The target was a type VI secretion system effector of the Hcp1 family, from Acidobacteriaceae: MAVDFFLELDEINGESKDAKHTDQITIQSFSWGARQHTSVSGTGGSGAGRATLADLMVTKEYDASSGPIYKALLLGTHIKTGVLSAVKSGGDGSAFLTISLGELFITSIQIGASNETPTESVTFSYNHIETAYMQQMENGQIQAKAPVIYDLKANQVS

The starting design was a minibinder of 64 residues: DDLLDFYSPEELITFARNRYERIRAAAREARENPGKALIIYSALRFEIAGLIHFVRRALEKILQ

In silico complex, binder last:
């Protein structure tokens, strides 16, 4: 069973016709990660440092969102919210994974084409990230797991 | 600068209508599936905010 990805950005719409993600940006792939540097420094403090969180990277076909995304990069526009949703194809259209970002900036764009619709890679920085997973149980019911929330400026985990 | 400048007033009204339809569909699903209600309602905050924003911006462009 395939998975569809959709990105909803404040003030920036794409071309999705999906009933639960209409006008959102259709996403081909995404990549995200976080790292904890575990070396302890006697000069730097008492133990573990701060986690390092990567920019979110997505790949997408060129669409109606591409112009506004490029303008936002050029101007350094603050985007209030973004939500990436992963949805099982053929299910009820509900997301089983969401990555919700607050206070985004577009940090890079790379576009390429070869005799087909251009594709682009876009990266986002953010101040706030929430990851949430909705597990499908063997009886068919959905169990929402406790989200993990991190505010980068405040260095607060919930 | 306003990124909604890329969209016509007609497009902005269409975006708002599509959000309204998603909100209505979500409310119906929450009634039909009480076990999903919290997940559904927690997602609606972005939909409602966006709907209001699109309508306001469309009106601003029409009245300029």

The site spanned a helix, several strands and their loops. The binder's opening loop lay against target P68, K71 and L75. Its first helix ran past target N13, K20 and D23, and its second crossed the strands, from M134 over T81 and V83 to the acidic E8 and E11. Every structure and binding outcome here was computed rather than measured. Each round started from the best design so far, which we will call the reference.

Following D1->L/F15->I/R22->H in round one, the binder was predicted to bind far more strongly, and it became the reference. Binder H22 made a hydrogen bond to the backbone of target K20, where R22 had used that of T22. Binder I15 kept target N13 but left D23, and binder L1 only grazed target L75. The whole pose also shifted, pairing binder R19, E29 and G35 with target D10, S94 and A144, respectively. That new seating may explain the gain, but no single mutation can take the credit.

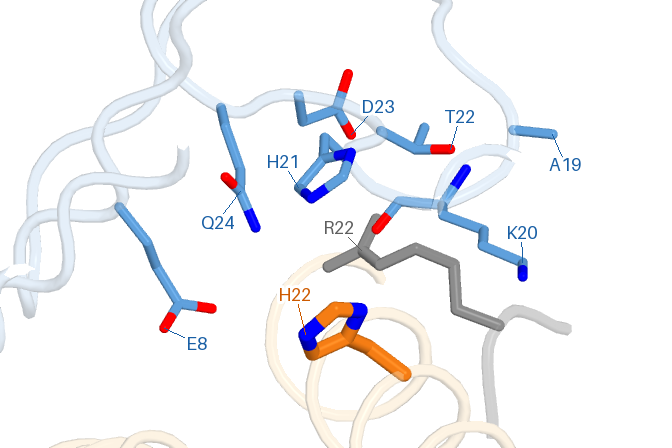
R22->H beside target K20, H21 and T22, with the old side chain gray, the new one orange and target residues blue. The close-ups each come from a single predicted structure, whose polar contacts are dashed; some don't hold up in repeat predictions, and the text doesn't count them.

Round two tried H53->R, which seemed to hurt predicted binding badly. On the binder's second helix, H53 had hydrogen-bonded to target D10 and E11 and rested against K80. Arginine found no lasting partner, and binder R19 lost its salt bridge to target D10. A positive charge might look ideal beside acids, but this long side chain probably had the wrong geometry for them.

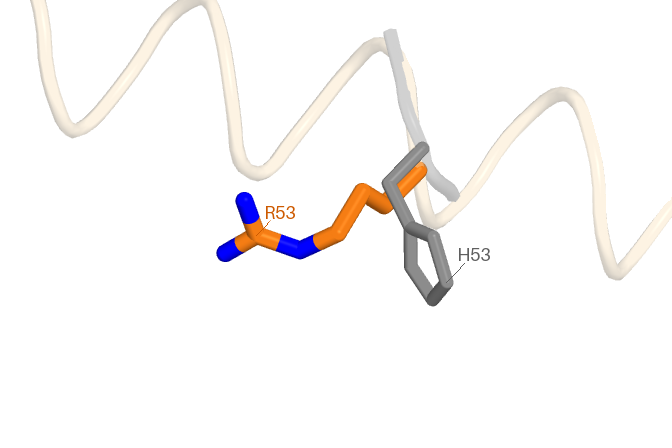
H53->R, with the old binder laid onto the new pose and no target residue drawn.

Carrying E47->K, the binder of round three improved in modelled binding and took over as the reference. E47, on the second helix, had held a negative charge near target E8. Lysine formed a salt bridge with that residue and lay against target V83. Some contacts elsewhere were exchanged, but turning repulsion into attraction is the likeliest explanation.

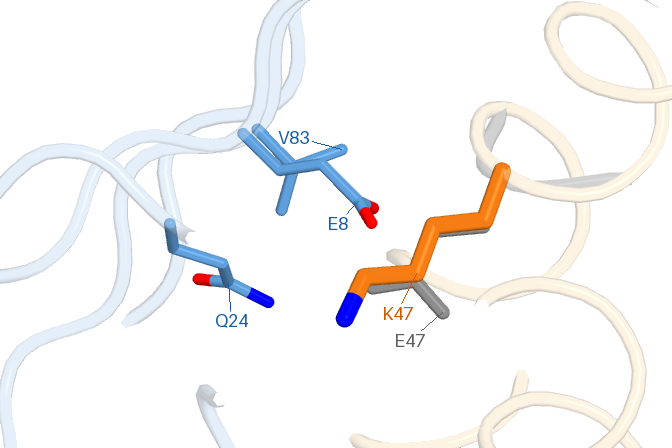
E47->K with target E8, Q24 and V83.

In round four, R19->L/I39->V/A43->K made the binder far inferior to the reference in expected binding. No reliable pose emerged, so we can reason only from the old contacts. Binder R19 had formed a salt bridge with target E8 and hydrogen bonds with L9, I12 and N13, none of which a leucine side chain can supply. Binder I39 and A43 had both touched target T98, where a long, charged lysine may not have fitted.

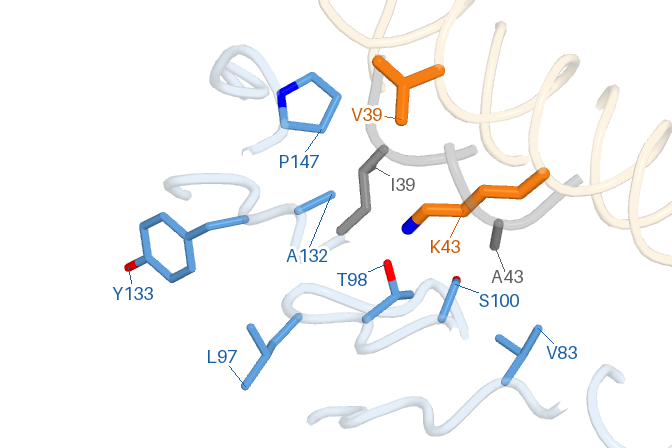
I39->V/A43->K laid onto the earlier pose, near target V83, T98 and A132.

In round five, the sequence containing R57->K was computed to bind about as tightly as the reference, which stayed in place. Lysine preserved the second helix's salt bridge to target E11, suggesting that either positive side chain could serve there.

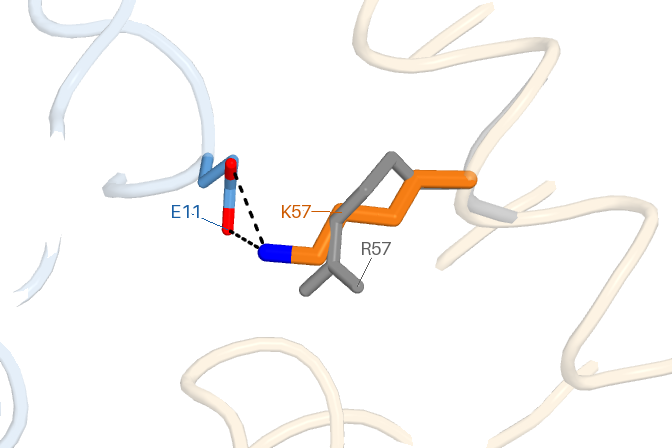
R57->K beside target E11.

Swapped into the reference in round six, L1->D/I15->M boosted predicted binding, and both mutations were carried forward. Back at the binder's tip, aspartate touched target L75 as well as K71, while methionine on the first helix leaned on target N13 just as isoleucine had. Binder R19 actually lost its salt bridge to target E8, so the contacts offer no clear account of the gain.

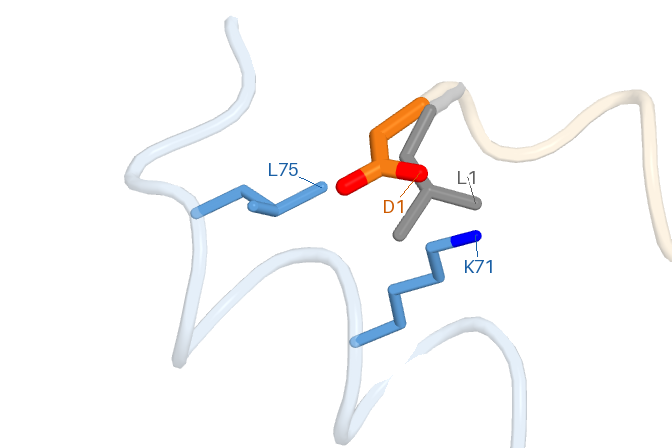
L1->D next to target K71 and L75.

After F46->H in round seven, the binder was expected to bind about as strongly as before, and the reference kept F46. Histidine retained the backbone hydrogen bond with target T81 and still lay over T81, S100 and E130, trading L101 and G102 for H128. A flat polar ring could apparently cover this strand surface about as well as a hydrophobic one.

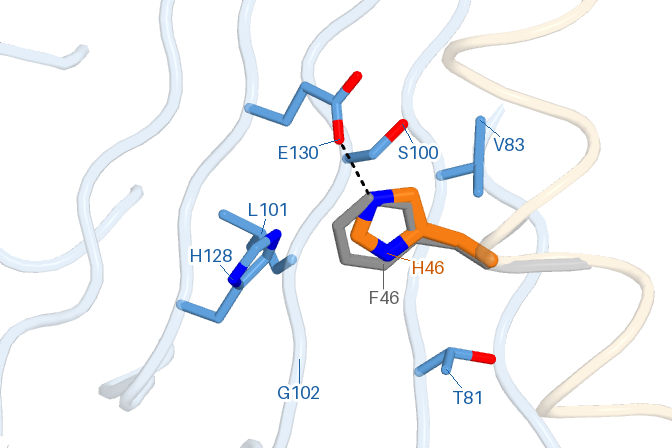
F46->H among target T81, S100, H128 and E130.

Round eight brought F6->L/G50->L/H53->W, which appeared to damage modelled binding severely and left the pose uncertain. Binder F6 had rested on the target helix at G67, P68 and K71, while binder G50 had sat just within reach of target D10, K80 and T81. Enlarging both G50 and H53 may have crowded that patch and removed the histidine's hydrogen bonds, though the three effects cannot be separated.

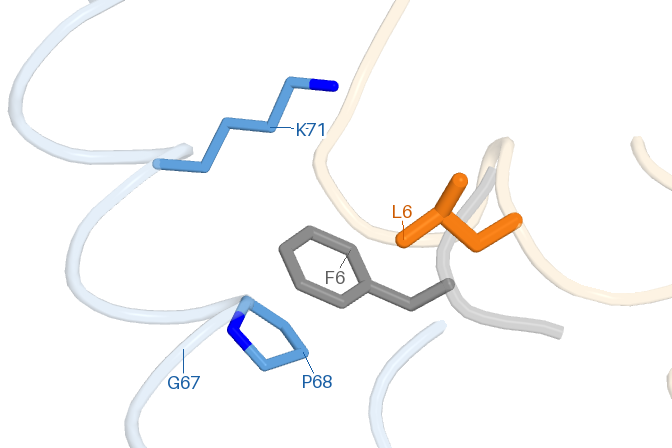
F6->L laid onto the earlier pose, by target G67, P68 and K71.

With D2->E/E29->K/R45->F, the binder of round nine was greatly impaired in predicted binding. It could not be placed with confidence. In the reference, binder E29 and R45 had formed salt bridges with target K20 and E130, respectively, so reversing one charge and deleting the other plausibly cost both. Binder D2 had met target K71 through a backbone hydrogen bond, making its mutation a less obvious suspect.

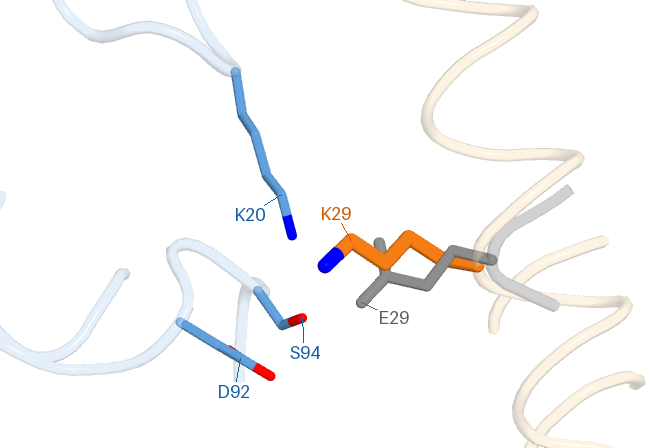
E29->K laid onto the earlier pose, near target K20, D92 and S94.

In terms of computed binding, G50->D/F54->L left the binder of round ten far behind the reference. Again there was no dependable pose. Aspartate would have added bulk and negative charge near target D10, where glycine had needed almost no room. Leucine also removed the binder ring that had lain against target E11, and either mutation could have contributed.

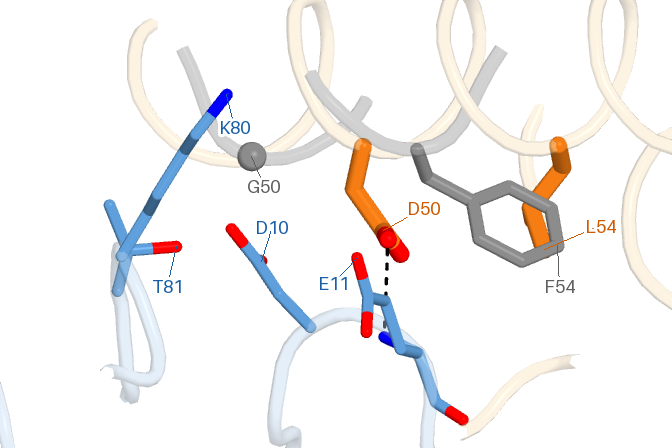
G50->D/F54->L with target D10, E11, K80 and T81.

The sequence containing I39->V alone, in round eleven, bound with roughly unchanged tightness in the prediction and was not adopted. The shorter side chain, early in the second helix, gave up target F96, L97 and T98 but held A132, Y133, M134 and A144, while binder A43 picked up target T98. That tolerance points toward R19->L or A43->K as the trouble in round four, although the reference had changed since then.

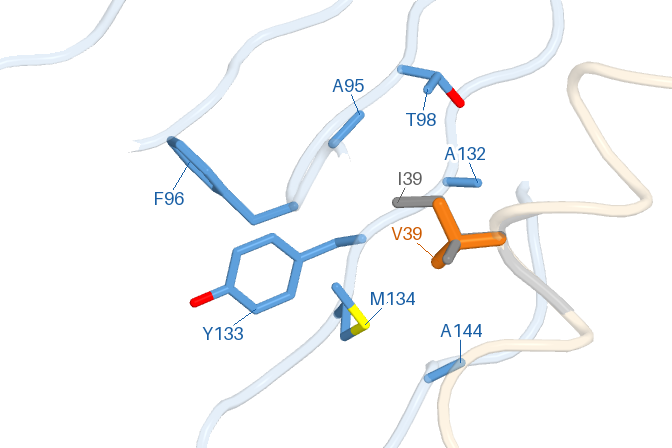
I39->V among target F96, T98, A132, Y133, M134 and A144.

Introduced in round twelve, F6->Y/E29->R/F46->L sharply impaired expected binding. Of the old partners on the target helix, tyrosine kept only P68. Arginine set a positive charge beside target K20 in place of a salt bridge, and leucine lost the backbone hydrogen bond with target T81 and the contact with E130. Binder K36 also let go of target S94, so the cost may have been spread across the interface.

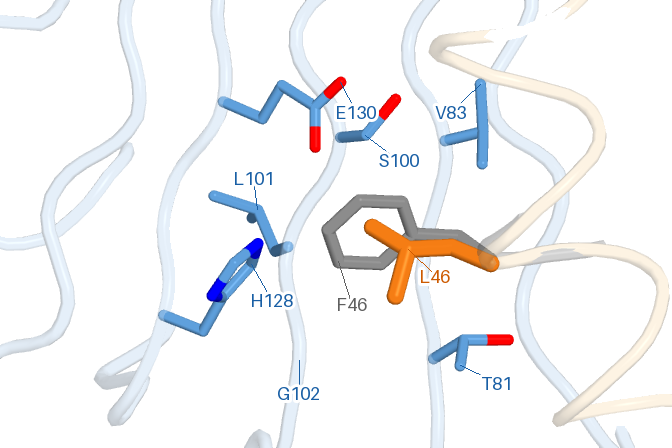
F46->L near target T81, S100, H128 and E130.

Following E29->Q in round thirteen, modelled binding was about as strong as before, and the reference stood. Glutamine gave up the salt bridge to target K20 and the hydrogen bond to S94, but replaced a like-charge encounter with target D92 by a hydrogen bond. These effects may have cancelled. Losing that salt bridge alone therefore seems insufficient to explain rounds nine and twelve.

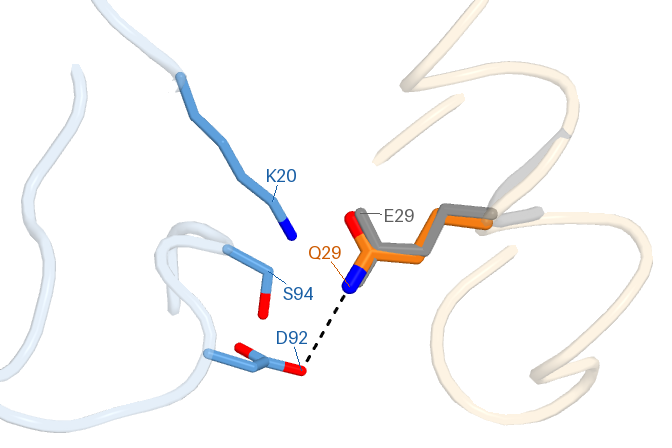
E29->Q with target K20, D92 and S94.

Round fourteen tested R19->Y/A49->D, which looked very harmful to predicted binding. No trustworthy pose was found. Tyrosine probably could not reproduce the hydrogen bonds from binder R19 to target N13 and the backbone of L9 and I12. Aspartate, meanwhile, put a charge where binder A49 had just brushed target K80 and T81, so the blame may be shared.

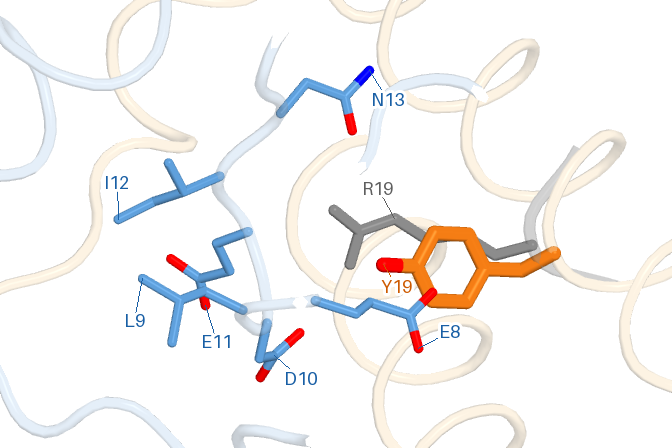
R19->Y laid onto the earlier pose, beside target residues E8 through N13.

Carrying F46->T/G50->Y, the binder of round fifteen was much weaker than the reference in computed binding. Threonine hardly reached target T81, leaving bare the strand surface that phenylalanine had covered. Tyrosine did settle against target K80 and T81, but binder H53 lost its hydrogen bond to target D10, and binder R19 traded target I12 and N13 for D10. The new ring apparently could not make up for the old one, and may itself have disturbed its neighbours.

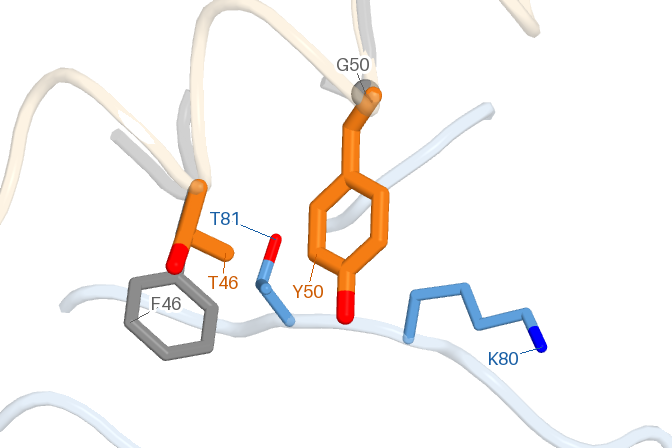
F46->T/G50->Y by target K80 and T81, with the old binder laid onto the new pose.

In round sixteen, R45->Y/H53->S/F54->V made the binder inferior to the reference in predicted binding. Serine kept the hydrogen bonds to target D10 and E11, though not the contact with K80, and valine still touched E11. Tyrosine found no stable partner in place of the salt bridge to target E130. That loss is a plausible cause, but binder L3 and L4 also shed contacts, and no mutation was isolated.

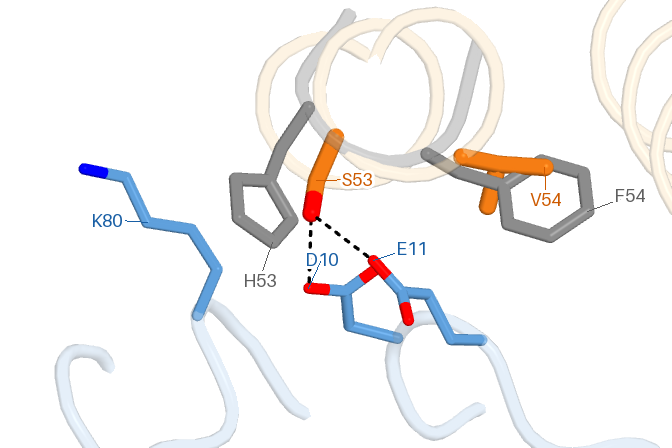
H53->S/F54->V with target D10, E11 and K80.

The best design overall was the reference from round six, predicted to bind far better than the start and differing from it by F15->M/R22->H/E47->K: DDLLDFYSPEELITMARNRYEHIRAAAREARENPGKALIIYSALRFKIAGLIHFVRRALEKILQ

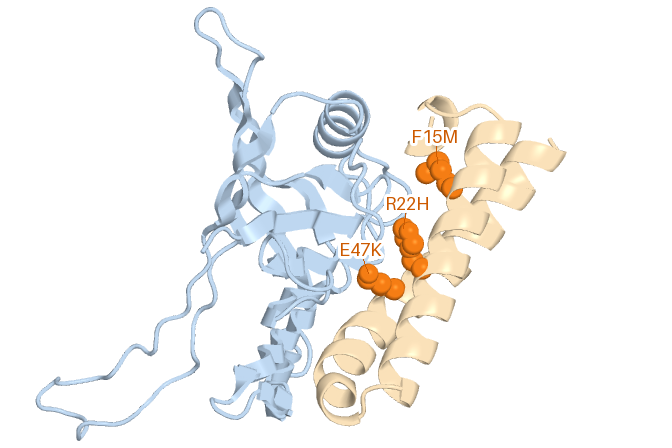
The whole final complex, with the target pale blue, the binder pale orange and the side chains that differ from the start as orange spheres.

So what did this target want? The predictions favored positive or hydrogen-bonding side chains facing its acidic E8, D10 and E11. The clearest evidence came from single binder mutations: lysine beat glutamate at 47, histidine far outdid arginine at 53, and either arginine or lysine served at 57. Binder R19, reaching the target backbone, and R45, paired with target E130, also looked worth keeping, though both were only mutated in combination.

Over the target's strands, the predictions favored a flat ring at binder position 46, phenylalanine or histidine, and a branched hydrophobic residue at 39, isoleucine or valine. Binder L3 and F6 covered the target helix, position 29 accepted glutamate or glutamine, and M15 and H22 arrived in favorable combinations. The things to avoid, inferred less surely from combined mutations, were a positive charge at binder position 29 beside target K20, and added bulk or charge at binder A43, A49 and G50, where small residues probably let the second helix lie close to the target.